The target is the N-terminal domain of a NifU-type protein from Nevskiaceae, annotated as part of the NIF system for assembling iron–sulfur clusters. The sequence shown may be one domain of a longer protein. The binder is a nanobody of 117 residues. Structures and outcomes alike were computed by prediction models, not measured, and may not reflect real binding. Residues are numbered sequentially along each chain shown.

Target sequence: MSAPNAYGYPGPIWARFSAPTHVGDLDRPQGRLLLVEVGSPSAKSLLRLQLDLVDGGVAAARFKAYGCPTTIAVGEWLAAWLEHNTVARWPDLHAMQIREALEIPDDRAHCALMGEDAVRALHQQVAA

Starting binder sequence, the first template: QVQLQESGGGLVQAGGSLRLSCKASGIIVSEYMMTWYRQAPGKERELVALILPDGETETVDSVKGRFTISRDNVQNTVYLEMNNLKPEDTAVYYCNALDQLTWRGYWGQGTQVTVSS

Here is the predicted structure of the unmutated complex.
């Protein structure tokens, strides 16, 4: 766990906000493309995820986010998490895991809930 | 062509005030996450304050209560009102614009703020 940096954000949030590596769109997915959006710009936050699903694993994940730096950090964390966790593990992800991993303060807890909502929506697409 | 031009910097005594401006052309500031950063000599660039398209703002703890970010959509300009300035506020201040939907961003060239004791 890290103390907030000089910028007033926890280290895990700042690292992901300042230098995300999973932002953008997928280029030529090889398996089943999954796409989810939660929120909207009019709701002052939006998280979109794209996944290339191959045999129950995520070959690549990308996100776009509209909102505060914490929303962006959640998108980056979740895209990376999905690339390292098979569909079987998705029901085990809850907002508290995201909050703990990113050290999200109480007044930004909604950002972690958006992440949980996104994974639940993705899981529903896989079950269909 | 997108340009962000910062102005309003200068030399000021501790306890004084300055207002920085970031005038934009080629973008509409209300469609972007607009951020002020600063960089002191020998230090890494740090976030100071930001304003989201919806008008909500964030300000880092070290300047909370002293600095205020705002936006004038008619003049297409973002401001940083800096009050009760301290020597540790001495830095080059940069304006940044980020389109969160496309992840395209732009930087200004910076304006120097020097706070003497």
């Amino acid at each position: 766990m890290s103390a907030p940096n000089a910028y007033g954000y926890p280290g895990p949030i700042w690292a992901r906000f300042s230098a995300p590596t999973h932002v953008g769109d997928l280029d030529r997915p090889q398996g089943r493309l999954l796409l989810v959006e939660v929120g909207s710009p009019s709701a002052k936050s939006l998280l979109r995820l794209q996944l290339d699903l191959v045999d129950g694993g995520v070959a690549a994940a990308r996100f776009k986010a509209y909102g505060c730096p914490t929303t962006i950090a959640v998108g980056e964390w979740l895209a990376a998490w999905l690339e390292h966790n098979t569909v079987a593990r998705w029901p085990d992800l809850h907002a508290m895991q995201i909050r703990e991993a990113l050290e999200i303060p109480d007044d930004r807890a909604h950002c972690a809930l958006m992440g949980e909502d996104a994974v639940r929506a993705l899981h529903q697409q896989v079950a269909a | 062509q997108v340009q962000l031009q910062e102005s309003g910097g200068g030399l000021v005594q501790a306890g004084g005030s300055l207002r920085l401006s970031c005038k934009a052309s080629g973008i509409i500031v209300s469609e972007y996450m607009m951020t002020w950063y600063r960089q002191a000599p020998g230090k890494e660039r740090e976030l100071v304050a930001l304003i989201l398209p919806d008008g909500e703002t964030e300000t880092v703890d070290s300047v909370k209560g002293r600095f205020t970010i705002s936006r004038d959509n008619v003049q297409n300009t973002v401001y940083l009102e800096m009050n009760n300035l301290k020597p540790e506020d001495t830095a080059v201040y940069y304006c940044n614009a980020l389109d969160q939907l496309t992840w395209r961003g732009y930087w200004g060239q910076g304006t120097q703020v020097t706070v003497s004791s």

The site on the target combined a greasy, aromatic surface with scattered positive charge. Loop residues N5, A6, Y7 and Y9 lay near W14 and F17 of a helix, with P20 and V23 in the loop beyond. The strand K64–Y66 ran into G67 and C68, followed by the helical residues P69 and I72. K44 and R108 added positive charge. In the starting model, the binder's first CDR reached F17 through M33, its second CDR spanned P69, G67, Y66, K44 and R108, and its third CDR placed Q100 against Y66 and G67 and W103 among P20, V23 and I72.

### Step 1: Q100A

Versus the template, the Q100A variant was probably the weaker binder, by a plain margin. Q100, in the third CDR, had packed on the target's Y66 and G67, and its side chain had hydrogen-bonded to the backbone of G67. The model did not place A100 confidently, so no new contacts could be read. Alanine is small and cannot make a side-chain hydrogen bond, which may account for the loss. The template kept Q100.

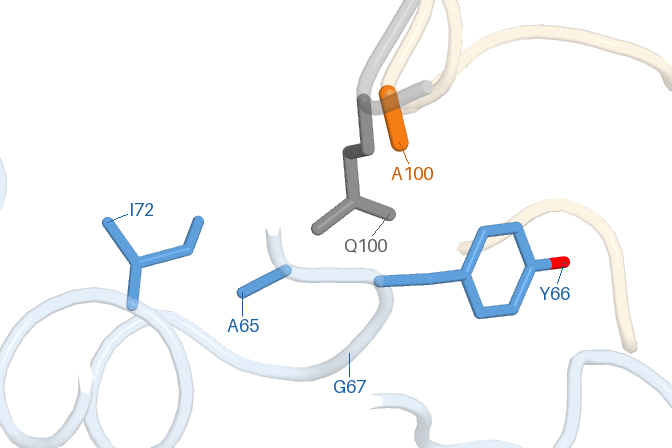
Close-up of Q100A near target residues A65, Y66, G67 and I72, with the old side chain in gray, the new one in orange and the target in blue. Throughout, dashed lines are the polar contacts of just the one model drawn; the text goes by what most predictions agree on, which may be fewer bonds.

### Step 2: T102E

For the T102E swap, the predicted change in affinity was a large gain. T102, also in the third CDR, had made no steady contact with the target. E102 formed a salt bridge with the target's K64. The likely reason is charge: a negative side chain suited a lysine that T102 had left unpaired. E102 entered the template.

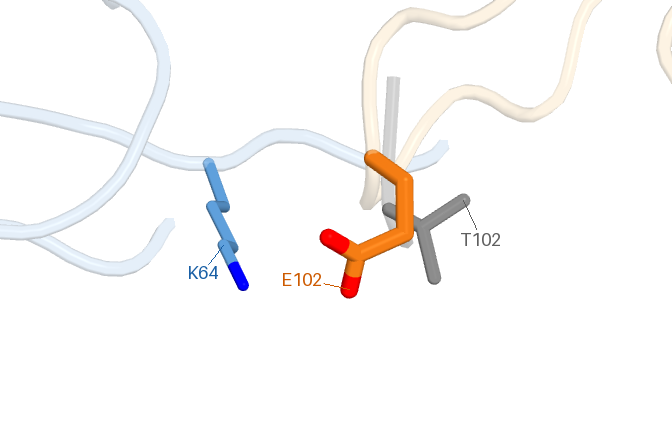
Close-up of T102E beside target residue K64.

### Step 3: E58V

The binder with E58V was expected to bind the target about as avidly as the template. In the second CDR, E58 had packed on and hydrogen-bonded to Y9 while forming a salt bridge with R108. V58 gave up those polar links and packed on Y9 and W14 instead. Nearby, L50 gained packing on F17 and E56 a hydrogen bond to Y9, while W103 lost its contact with F17. Nonpolar contact with the aromatic residues may have offset the lost charge pairing. The template kept E58.

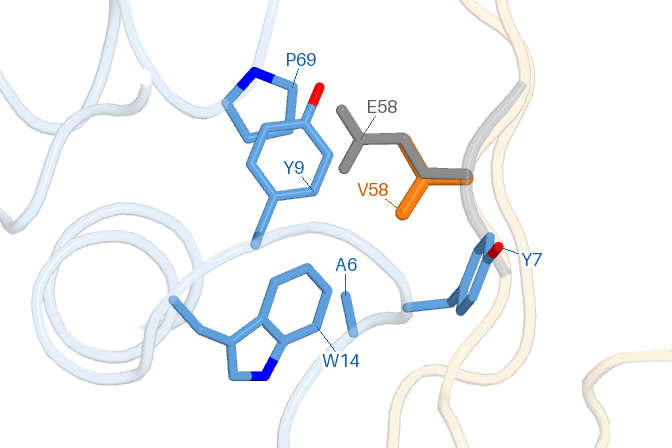
Close-up of E58V among target residues A6, Y7, Y9, W14 and P69.

### Step 4: M33T, E58D and W103I

Versus the template, the variant with M33T, E58D and W103I was probably much the weaker binder. M33 had packed on F17, E58 had engaged Y9 and R108, and W103 had covered F17, P20, V23 and I72. None of the three replacements was placed with confidence. Threonine and isoleucine offer less surface than the residues they replaced, which may have thinned the greasy contacts, but the swaps came together and their shares cannot be separated. The template was unchanged.

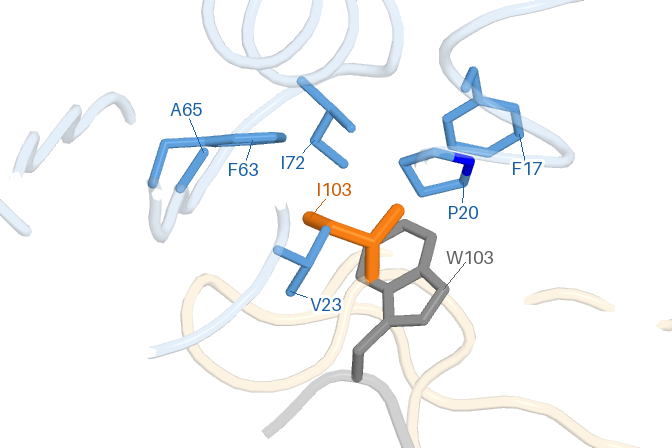
Close-up of W103I near target residues F17, P20, V23, F63, A65 and I72.

### Step 5: L50F, Q100D and L101I

For the combined L50F, Q100D and L101I swaps, the predicted change in affinity was a large loss. L50 had packed on P69. Q100 had packed on I72 and hydrogen-bonded through its side chain to the backbone of G67, while L101 had only light contact with K64, A65 and Y66. The model gave no reliable placement for the new residues. Q100D brought a shorter, charged side chain to a spot held by a neutral one, a possible contributor, though no single swap can be blamed. The template stayed as it was.

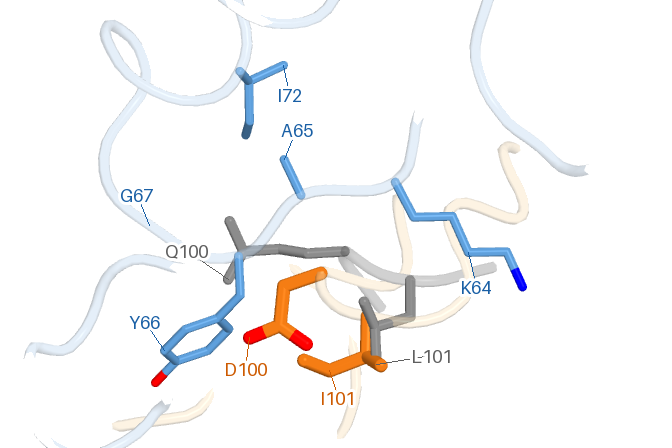
Close-up of Q100D and L101I near target residues K64, A65, Y66, G67 and I72.

### Step 6: L52T and D54G

The binder with L52T and D54G was expected to bind the target more avidly than the template, by a plain margin. Both positions lie in the second CDR. L52 had packed on G67 and C68; T52 kept only C68. D54 had lightly touched A43 and K44, and G54 still brushed K44. Elsewhere, the backbone of E31 gained a hydrogen bond to Y66 and M33 gained packing on C68, while W103 lost F17. The smaller side chains may have let the first CDR settle closer, but the pair was not tested apart. Both swaps joined the template.

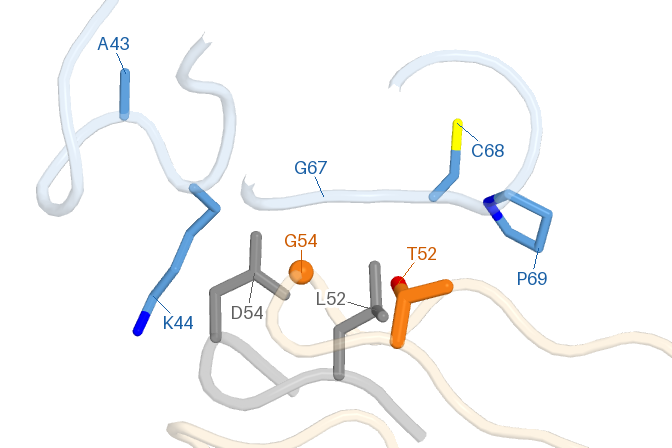
Close-up of L52T and D54G near target residues A43, K44, G67, C68 and P69.

### Step 7: E58I and E102D

Versus the template, the variant with E58I and E102D was probably the weaker binder, by a plain margin. I58 exchanged the salt bridge with R108 for broad packing on Y7, Y9, W14 and P69. At the same time, D102 barely reached K64, where E102 had formed a salt bridge. Aspartate carries the same charge on a shorter side chain, so the weakened link to K64 is a plausible cause, though the pairing leaves this unproven. Neither swap was carried forward.

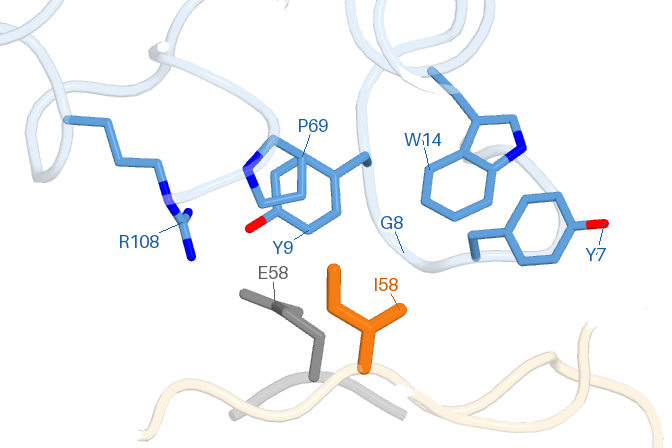
Close-up of E58I among target residues Y7, G8, Y9, W14, P69 and R108.

### Step 8: S30R, L50I and Q100E

For the S30R, L50I and Q100E swaps together, the predicted change in affinity was a large loss. S30 had lightly touched K44 and Y66, L50 had packed on P69, and Q100 had packed on Y66 and bonded to the backbone of G67. All three new residues lacked a confident placement. S30R put positive charge near the positive K44, which may have been unfavorable, but the contacts cannot divide the loss among the swaps. The template was retained.

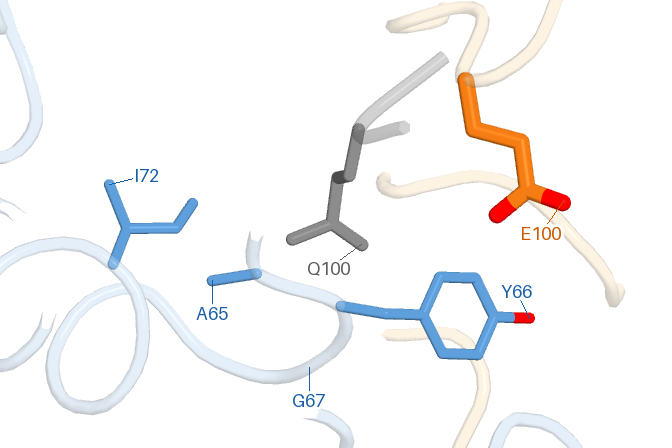
Close-up of Q100E near target residues A65, Y66, G67 and I72.

### Step 9: W103V

The binder with W103V was expected to bind the target far less avidly than the template. W103 had packed on P20, V23 and I72; V103 kept only V23. The salt bridge between E102 and K64 disappeared as well. Valine is much smaller than tryptophan, so it probably could not cover the same greasy surface. This swap was made alone, so the predicted loss belongs to it. W103 remained in the template.

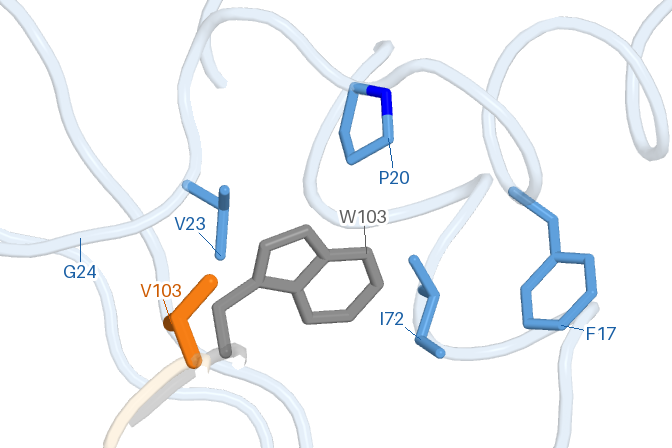
Close-up of W103V near target residues F17, P20, V23, G24 and I72.

### Step 10: M33S and E102D

Versus the template, the variant with M33S and E102D was probably much the weaker binder. M33 had packed on F17, C68 and P69, and E102 had paired with K64. Neither replacement was confidently placed. Serine is small and polar, a likely poor substitute for methionine against F17, but E102D may have contributed too. The template kept M33 and E102.

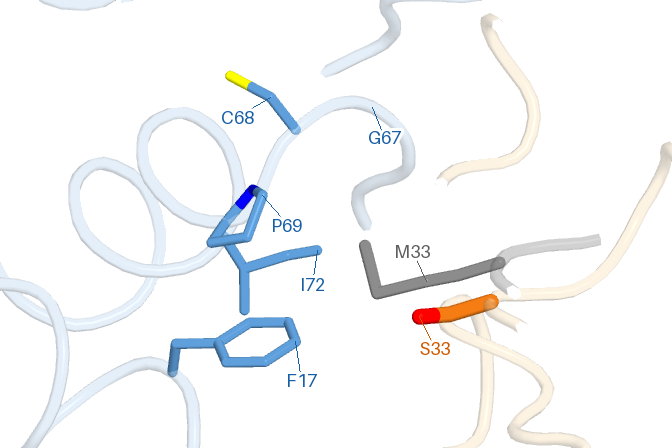
Close-up of M33S near target residues F17, G67, C68, P69 and I72.

### Step 11: G54S, L101Y and E102S

For the G54S, L101Y and E102S swaps, the predicted change in affinity was a large loss. S54 gained packing on Y66 and a hydrogen bond to it from its own backbone. Y101 packed on K64 but lost the backbone hydrogen bond that L101 had made there, along with packing on Y66. S102 made no steady contact. E31 also lost its backbone bond to Y66, and M33 its packing on P69. Uncharged serine could not replace the salt bridge to K64, a probable part of the loss. The template was unchanged.

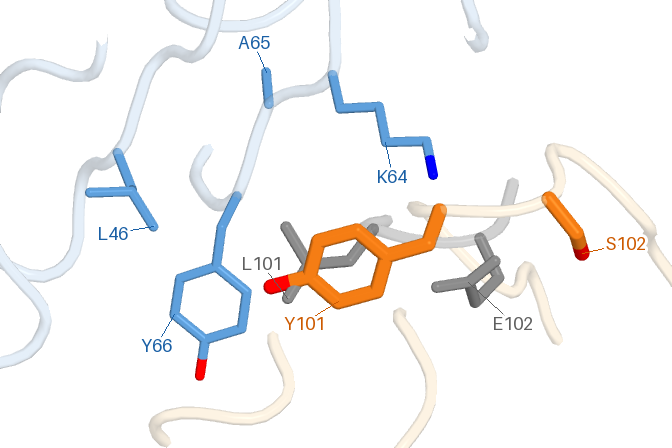
Close-up of L101Y and E102S near target residues L46, K64, A65 and Y66.

### Step 12: T52Y

The binder with T52Y was expected to bind the target far less avidly than the template. T52 had packed on C68, whereas Y52 had no confident placement. Tyrosine is far bulkier than threonine and may have been too large for this spot. As a lone swap, it carried the whole predicted loss. T52 stayed.

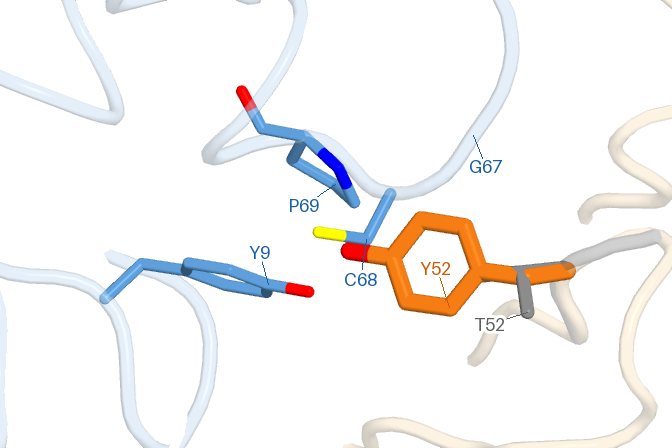
Close-up of T52Y near target residues Y9, G67, C68 and P69.

### Step 13: P53V, E56D and W103Y

Versus the template, the variant with P53V, E56D and W103Y was probably the weaker binder, by a plain margin. V53 still packed on Y66. Y103 still packed on P20, V23 and I72, and its side chain added a hydrogen bond to the backbone of F17. D56, however, lost the salt bridge that E56 had formed with R108, and the backbone bonds from E31 to Y66 and from L101 to K64 vanished. E58 gained a hydrogen bond to Y9, L98 packing on F17 and L101 packing on K64. The shorter aspartate may explain part of the deficit, but the swaps were not separated. None was kept.

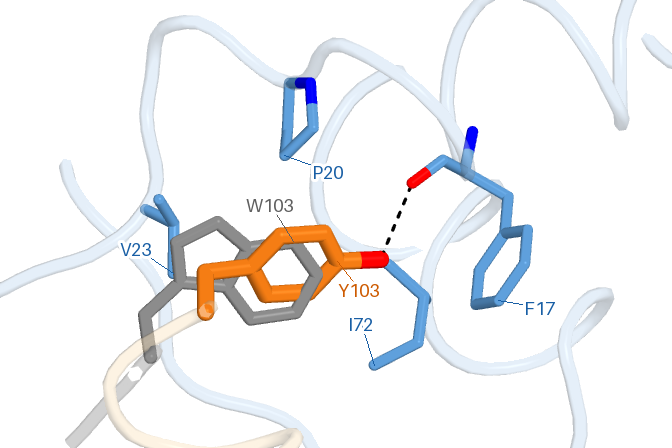
Close-up of W103Y near target residues F17, P20, V23 and I72.

### Step 14: P53M, T59L and Q100F

For the P53M, T59L and Q100F swaps, the predicted change in affinity was a large loss. P53 had packed on Y66, T59 had lightly touched Y7, and Q100 had packed on Y66 and bonded to the backbone of G67. No replacement was placed confidently. Phenylalanine is nonpolar and cannot supply glutamine's side-chain hydrogen bond, one possible factor among three changes. The template was unchanged.

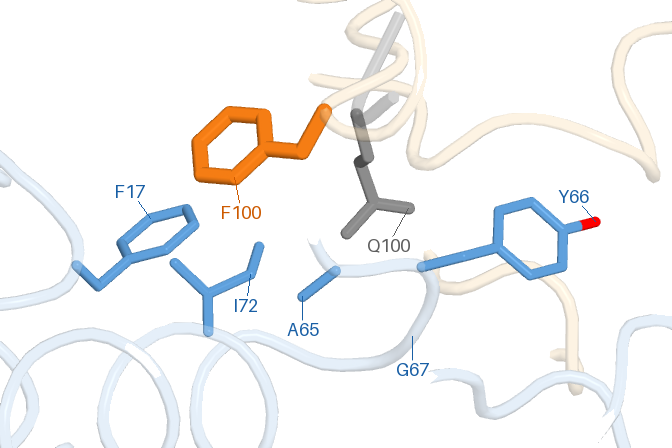
Close-up of Q100F near target residues F17, A65, Y66, G67 and I72.

### Step 15: S30D, M33I and E58V

The binder with S30D, M33I and E58V was expected to bind the target far more avidly than the template. D30 touched K44 and Y66 as lightly as S30 had. I33 kept F17 but lost C68 and P69. V58 gave up the salt bridge with R108 and packed on Y7, Y9 and W14. The E31 backbone bond to Y66 and the packing of L101 on Y66 were lost. Nonpolar side chains suited the aromatic surface, but the contacts do not fully explain so large a predicted gain, nor show which swap drove it. All three joined the template.

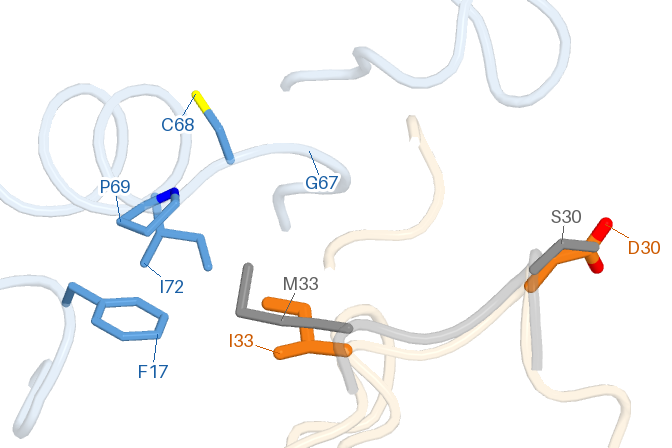
Close-up of M33I and S30D near target residues F17, G67, C68, P69 and I72.

### Step 16: T52P, G54D and E102D

Versus the template, the variant with T52P, G54D and E102D was probably much the weaker binder. P52 still packed on C68, and D54 formed a salt bridge with R108, but D102 made no steady contact with K64. L50 exchanged F17 for P69, L98 gained F17 and Q100 gained G67. The backbone bond from L47 to Y7 and the packing of V58 on W14 were lost. The new charge pair evidently did not compensate in the prediction; losing the one at K64 may have mattered, though the three swaps came together. The template from step 15 therefore stood as the overall best, with a large predicted gain over the starting design.

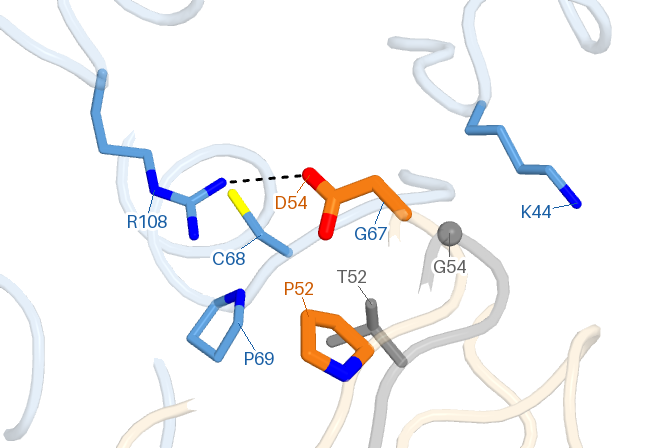
Close-up of T52P and G54D near target residues K44, G67, C68, P69 and R108.

Final binder sequence: QVQLQESGGGLVQAGGSLRLSCKASGIIVDEYIMTWYRQAPGKERELVALITPGGETVTVDSVKGRFTISRDNVQNTVYLEMNNLKPEDTAVYYCNALDQLEWRGYWGQGTQVTVSS

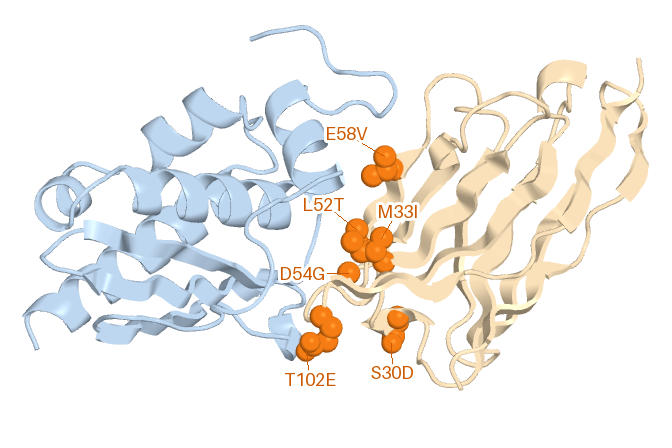
The whole final complex, with the target in pale blue, the binder in pale orange and the side chains that differ from the start as orange spheres.

### What this target wants from a binder

The predictions favored a broad nonpolar interface fastened by a few well-placed polar links. At position 103, they favored a tryptophan over P20, V23 and I72; valine alone was costly, and isoleucine and tyrosine appeared only in losing combinations. At 102, they favored a glutamate facing K64. Aspartate and serine there always accompanied other swaps, but every such variant fell behind. At 100, glutamine was favored for both its packing and its bond to the backbone of G67: alanine alone was worse, and acidic or phenylalanine replacements lost in company.

Position 33 appeared to want a nonpolar side chain against F17, since isoleucine was part of a large predicted gain while threonine and serine were parts of losses. Position 58 tolerated valine against Y7, Y9 and W14; alone it matched glutamate, so its share in the later gain is uncertain. At 52, a small threonine beside C68 was favored over bulky tyrosine. Leucine at 50 and proline at 53 were best left alone, on weaker evidence, because their replacements were tried only in groups. The predictions advised against trimming the tryptophan, shortening or neutralizing the acid opposite K64, and assuming that a new salt bridge, such as D54 with R108, would repay contacts lost elsewhere.